A binder for this site on the PAS domain-containing protein from Acidimicrobiia bacterium had to cover greasy aliphatic and aromatic side chains spread over a helix and neighbouring strands, while also accommodating glutamates, a histidine and polar backbone groups that are costly to strip of water.

Target sequence: MAQQPIELILLKQWATYIAIPLWIMDEAGNLVFYNEPAESVLGERFDEAGRINAEDLADKFQTRGIDGEPLESKELPIMVALTEGHPAHLALQIRSVDGEWREIQVSAIPIEGEGGRHLGAFAMFWETSQP

The 64-residue minibinder, built around two helices, started as: MDEDEITPEEINKYQEDLVKRIKKRLMDWKRNDDGNHDKVKEFIKTFDEAFDKTVVKDEDDEDD

A model of the two together, with the target as the first chain:
Amino acid sequence: MAQQPIELILLKQWATYIAIPLWIMDEAGNLVFYNEPAESVLGERFDEAGRINAEDLADKFQTRGIDGEPLESKELPIMVALTEGHPAHLALQIRSVDGEWREIQVSAIPIEGEGGRHLGAFAMFWETSQP
Amino acid sequence: MDEDEITPEEINKYQEDLVKRIKKRLMDWKRNDDGNHDKVKEFIKTFDEAFDKTVVKDEDDEDD
């Protein structure tokens, strides 16, 4: 029986008090939470979006480089943190659900349990070039 | 008892250990990478504040 690790549950609770957009993934790459500041950037409330499987995420929130160049999912900081197990940062554009491209800075780190057990990753992000 | 139940003290210990791991990774990264140094610092501060609001306490849970 697969249960969400207590570490992710706690991080989700903490994220509700954090004023910086925050995005949380489990070890399989599924989106399990984003907080209210992130909703402003993404264009959809998390209680409407719910958990999103890793395979559906790219369809919902498209990304590209600052110059509009394609980005592969493996280049995203949260995917680097998730799969390579170290922090990562990148400036990129994300398409919110309303269709608008927003320029953001993203910093991600892995979520680790005892003994370095890999539990997922989270990312903080913020808009740049705001009109 | 210990195999099947999680006490408030155990929950707080898990929280403290998790916070330490996250902060250590962020502090190590901040020190070794000049990327978004100021934003990482700001996050660590707000993360500490968020943690203080979520600590489980038996005796104080009902003051609200």

All structures, and every shift in binding described here, came from computation and were not checked by experiment. At each step, a script made substitutions in the current lead, the best design up to that point.

## Step 1: Q15A, I22A, A50M

Alanines replaced Q15 and I22 in binder helix 1, and methionine replaced A50 in helix 2. The starting design could not be placed reliably on the target, so their original contacts were unknown. The variant scored below the start and was dropped. Its placement was just as uncertain, leaving no structural explanation.

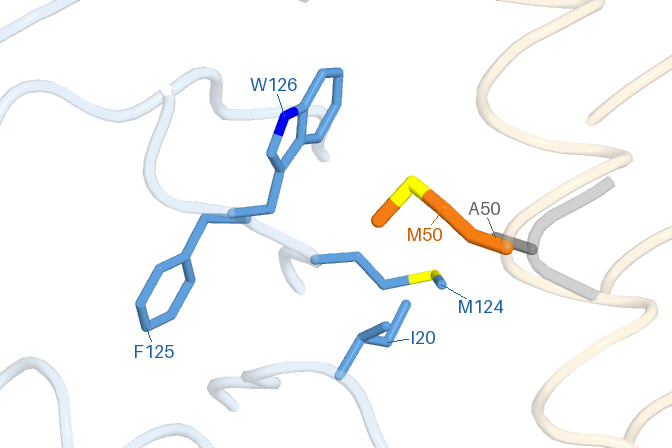
A50M near target I20, M124, F125 and W126, with the old binder laid onto the new pose (old side chain gray, new one orange, target residues blue). Throughout, dashed lines are the polar contacts of just the one model drawn; the text goes by what most predictions agree on, which may be fewer bonds.

## Step 2: R21V

In helix 1, R21, with no assignable partner, became a short, branched valine. The result was a predicted loss, and arginine stayed. Valine generally suits helices less well, but without a dependable binding mode that explanation remained a guess.

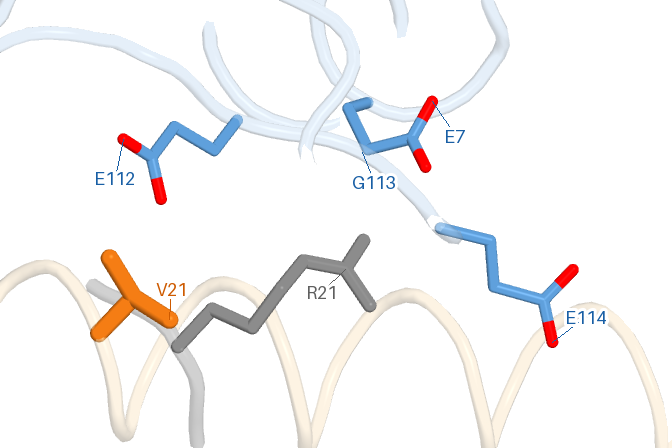
R21V with target E7, E112, G113 and E114.

## Step 3: L18F, R21K, F43N

This step enlarged binder L18, swapped R21 for another cation and made F43 small and polar. None had known contacts. The combination was expected to reduce affinity and was discarded. The complex remained ill defined, and the three effects could not be separated.

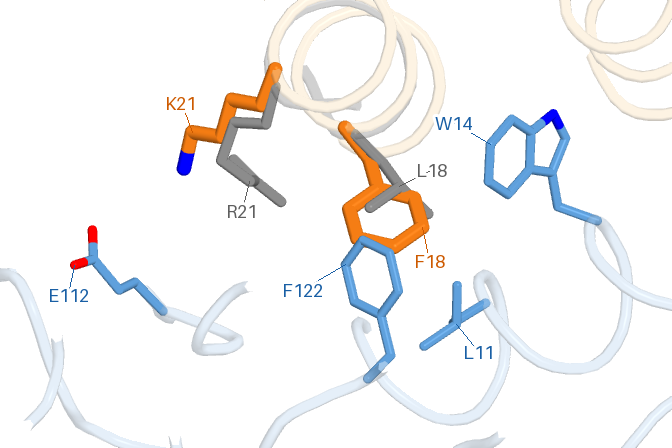
L18F and R21K near target L11, W14, E112 and F122, with the old binder laid onto the new pose.

## Step 4: F47L

Leucine replaced F47 in helix 2, another residue whose partners were unresolved. The modelled interface improved, making this the current lead. The binder now took up a well-defined position, with L47 against target W14. A smaller, more adaptable hydrophobe probably fitted beside that indole better than a phenyl ring did.

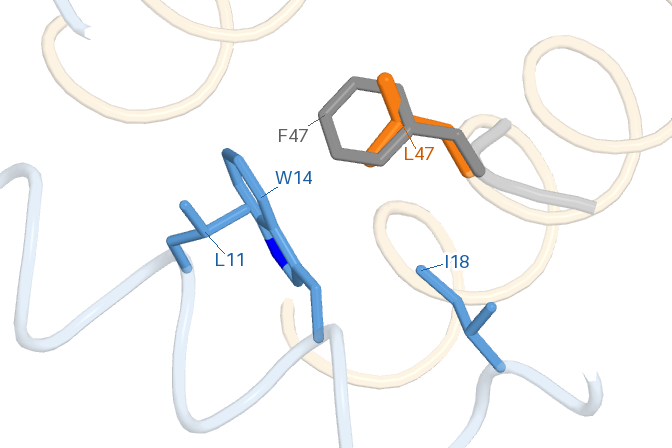
F47L beside target L11, W14 and I18.

## Step 5: F43L

The same exchange was made one turn away at binder F43, which nestled among target I18, I20, L22, F122 and M124. The predicted loss was large, so F43 stayed. With leucine, the binder no longer had a reliable placement. The broad ring was probably needed to span this hydrophobic cluster, which leucine would fill less completely.

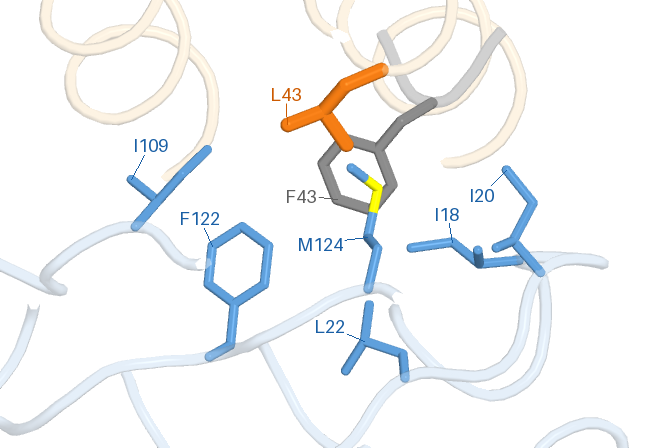
F43L among target I18, I20, L22, I109, F122 and M124.

## Step 6: Y14W, W29I, K39V

Binder Y14 had rested on target I6, and K39 on target W126, while loop residue W29 covered target P87, A88, H89 and S107. The triple variant scored far below the current lead and was rejected. No trustworthy arrangement remained. Losing the wide indole at position 29 was a plausible cause, though no substitution was tested alone.

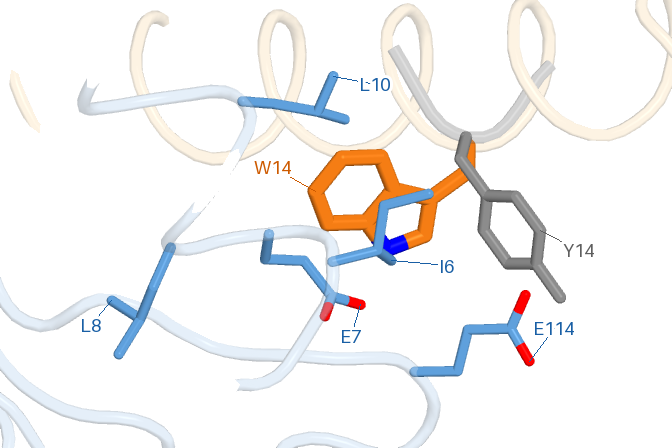
Y14W near target I6, E7, L8, L10 and E114, with the variant laid onto the earlier design's pose.

## Step 7: Q15R, L26M, L47Y

Before these substitutions, binder Q15 lay against target L10 and W14, L26 against target I109, and L47 against target W14. The modelled interface deteriorated, and the set was dropped. The binding mode became uncertain. Two larger side chains may have crowded target W14, but a contribution from the methionine could not be excluded.

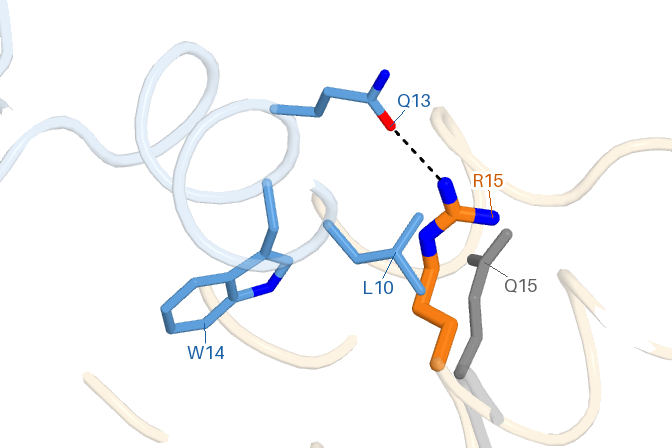
Q15R with target L10, Q13 and W14.

## Step 8: N32E

Glutamate replaced N32, a binder loop residue that only grazed target H89. Predicted affinity was essentially unchanged, and the current lead kept asparagine. E32 found no lasting partner, suggesting that this peripheral contact mattered little.

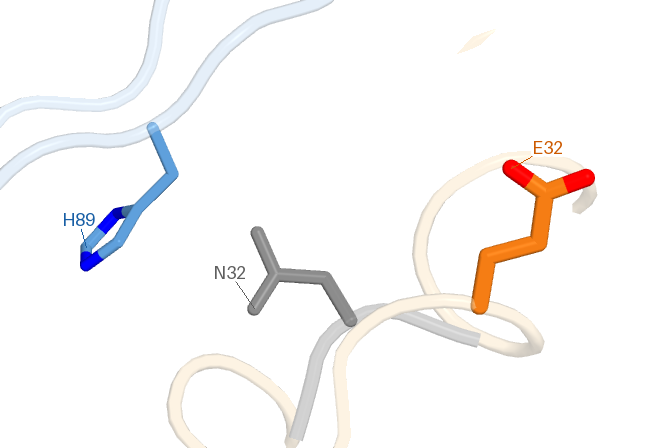
N32E near target H89.

## Step 9: D34S, N36L, A50L

Binder loop residue D34 had brushed target H89 and Q105. In helix 2, N36 contacted target H89 and W126 and hydrogen-bonded to S107, while A50 sat against target W14 and I18. The variant scored about level with the current lead and was not adopted.

Neither S34 nor L36 held a contact, and L50 only skimmed target W14 and Y17. Binder H37 and V40 picked up target W126, but F43 lost target I20, K53 lost target Y17, and T54 lost its hydrogen bond to target W14. The new packing may have offset the losses.

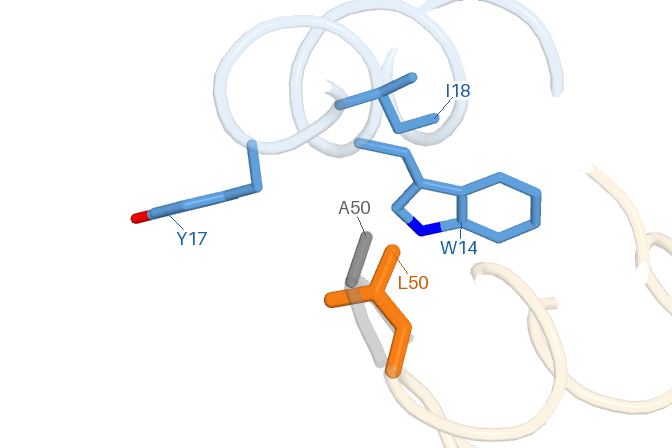
A50L beside target W14, Y17 and I18.

## Step 10: Q15F

Phenylalanine replaced Q15, which met target L10 and W14 from binder helix 1. This was expected to reduce affinity, so glutamine stayed. The variant could not be positioned with confidence. Despite the hydrophobic neighbours, a rigid ring apparently suited this spot less than a slender, flexible amide.

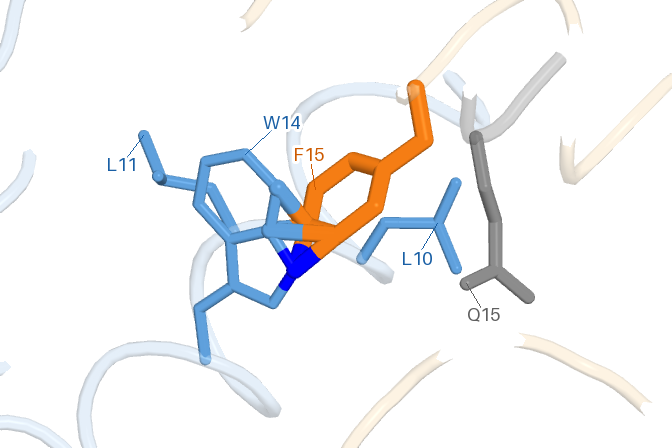
Q15F with target L10, L11 and W14.

## Step 11: M1S, K39R, T46Q

Binder M1 had no persistent contact. In helix 2, K39 leaned on target W126, and T46 just reached target I18 and I20. Together the substitutions gave a predicted gain, and all were carried forward.

Q46 settled against target I18 and I20 and hydrogen-bonded to the A19 backbone. R39 kept target W126 and added a hydrogen bond to Q105, while S1 stayed free. Elsewhere, binder L26 gained target M124, and E42 lost target I20. Longer reach at positions 39 and 46 probably helped, although neither was isolated.

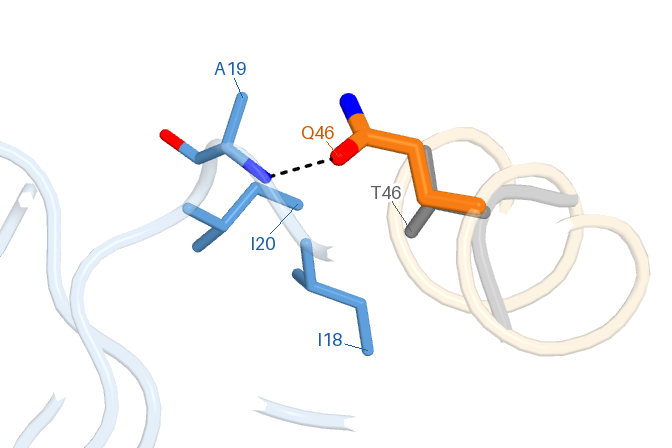
T46Q beside target I18, A19 and I20.

## Step 12: V19L

Binder V19, in helix 1 against target W14, was lengthened to leucine. The variant scored above the current lead and replaced it. L19 itself made only glancing contact with W14, but binder Q15 gained a hydrogen bond to that tryptophan and Y14 reached target E7, while L26 let go of target M124. The benefit therefore seemed indirect, perhaps from a reseated helix or leucine's stronger helical preference.

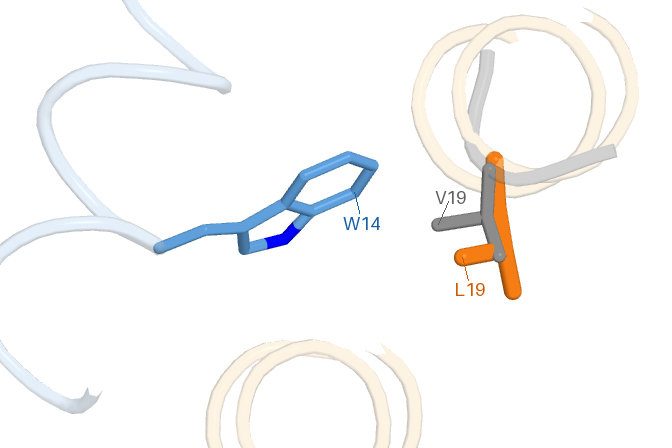
V19L next to target W14.

## Step 13: F51A

In helix 2, F51 made marginal contact with target W14 and was cut back to alanine. There was no appreciable predicted gain or loss, and F51 was retained. A51 sat against W14, and a close approach of like charges between binder D17 and target E114 disappeared. The ring appeared dispensable here.

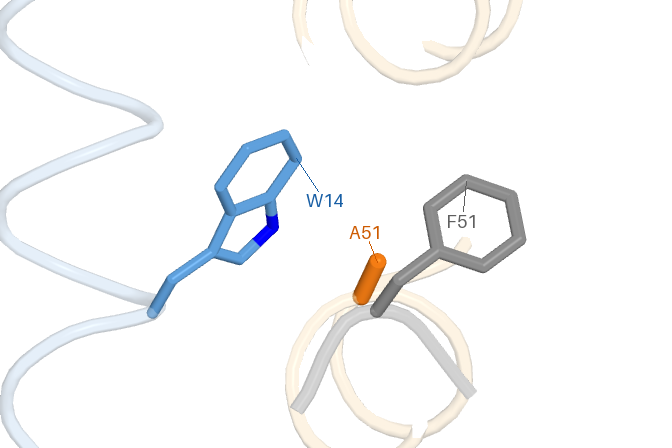
F51A next to target W14.

## Step 14: R39K, V40A, A50V

Along binder helix 2, R39 had contacted target W126, V40 had lightly met target M124, and A50 had fitted against target W14 and I18. The modelled interface deteriorated, so none of the substitutions was kept.

K39 touched target I20 and W126, A40 still grazed M124, and V50 met W14 and Y17 but not I18. Binder D33 gained a backbone hydrogen bond to target H89, and E42 regained target I20. However, binder N36 lost its bond to target S107, and K53 left target Y17. Valine may have shifted the helix, but the earlier set containing A50L had been neutral, so bulk alone was not a sufficient explanation.

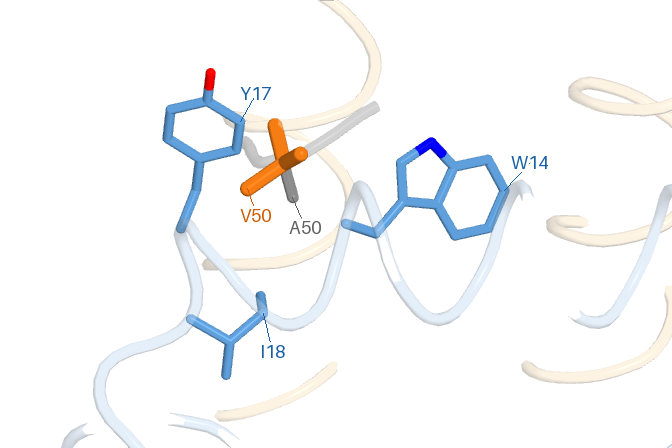
A50V beside target W14, Y17 and I18.

## Step 15: L47Y

Binder L47, resting on target W14, became tyrosine, this time alone. The substitution was expected to reduce affinity sharply and was rejected. Y47 still contacted W14, and binder I22 gained target I109, but A50 lost target I18. Taken with F47L, this suggested that an aromatic ring at position 47 was too bulky for helix 2 to seat well.

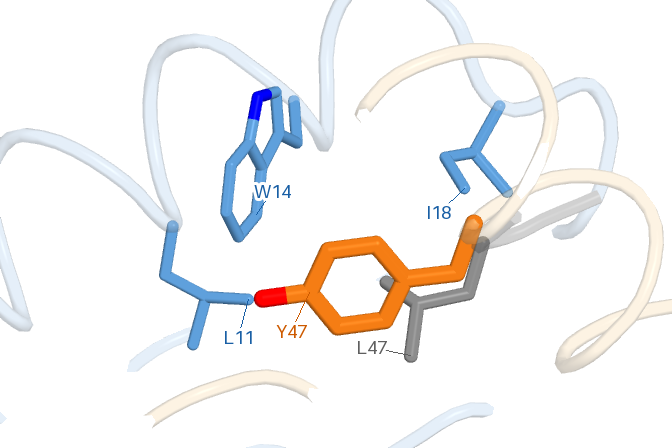
L47Y with target L11, W14 and I18.

## Step 16: D2N, I6Y, K53I

Near the binder's N terminus, D2 had no stable partner and I6 only brushed the target's own I6. In helix 2, K53 lay on target Y17. The outcome was a predicted gain, and the variant became the current lead. N2 remained free, Y6 made fuller contact with target I6, and I53 kept target Y17. Better nonpolar coverage at either site could have been responsible, as could the removal of charges.

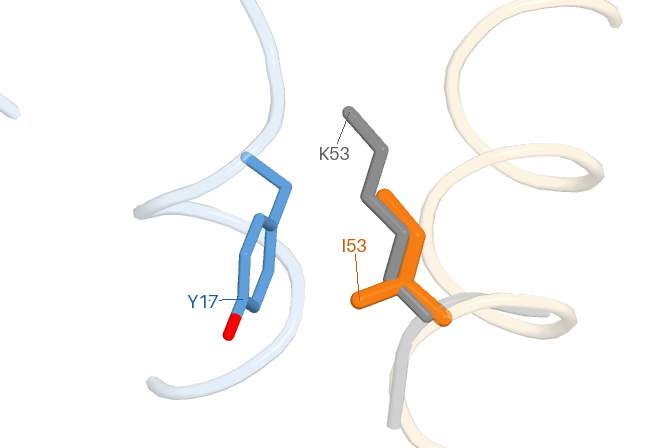
K53I beside target Y17.

## What the predictions favored

The best design came from step 16 and scored far above the start, with a confidently modelled interface. It carried M1S, D2N, I6Y, V19L, K39R, T46Q, F47L and K53I.

Final sequence: SNEDEYTPEEINKYQEDLLKRIKKRLMDWKRNDDGNHDRVKEFIKQLDEAFDITVVKDEDDEDD

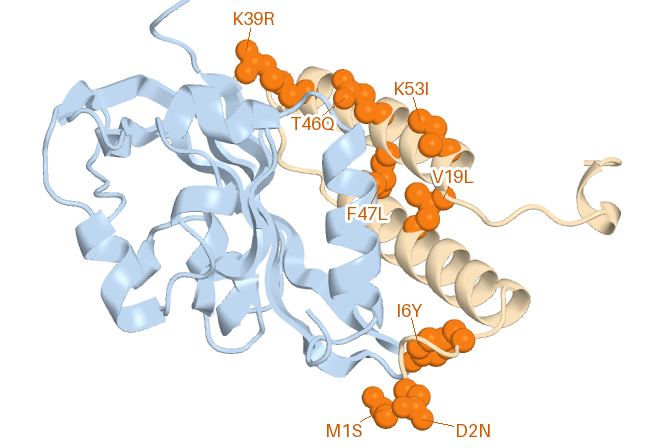
The whole final complex, with the target pale blue, the binder pale orange and side chains that differ from the start as orange spheres.

The predictions favored hydrophobes sized to their surroundings. The clearest cases were phenylalanine at binder position 43, spanning target I18, I20, L22, F122 and M124, and leucine at 47, against target W14. Binder Q15, L18, A50, F51 and T54 also surrounded that tryptophan, with Q15 and T54 supplying hydrogen bonds, and leucine was preferred to valine at nearby position 19.

Support for the outer contacts came only from grouped substitutions or the final model. Binder W29 covered the target surface around P87 and H89, Y6 and Y14 covered target I6, R39 lay on target W126, and I53 on target Y17. Polar groups had matching partners: binder Q46 bonded to the target A19 backbone, N36 to target H89 and S107, and R21 and R25 formed salt bridges with target E7 and E112, respectively.

Changes at binder positions 32 and 51 made little predicted difference. The predictions argued against shrinking F43, against aromatic rings at 15 or 47 and, less certainly, against giving up W29 or R21.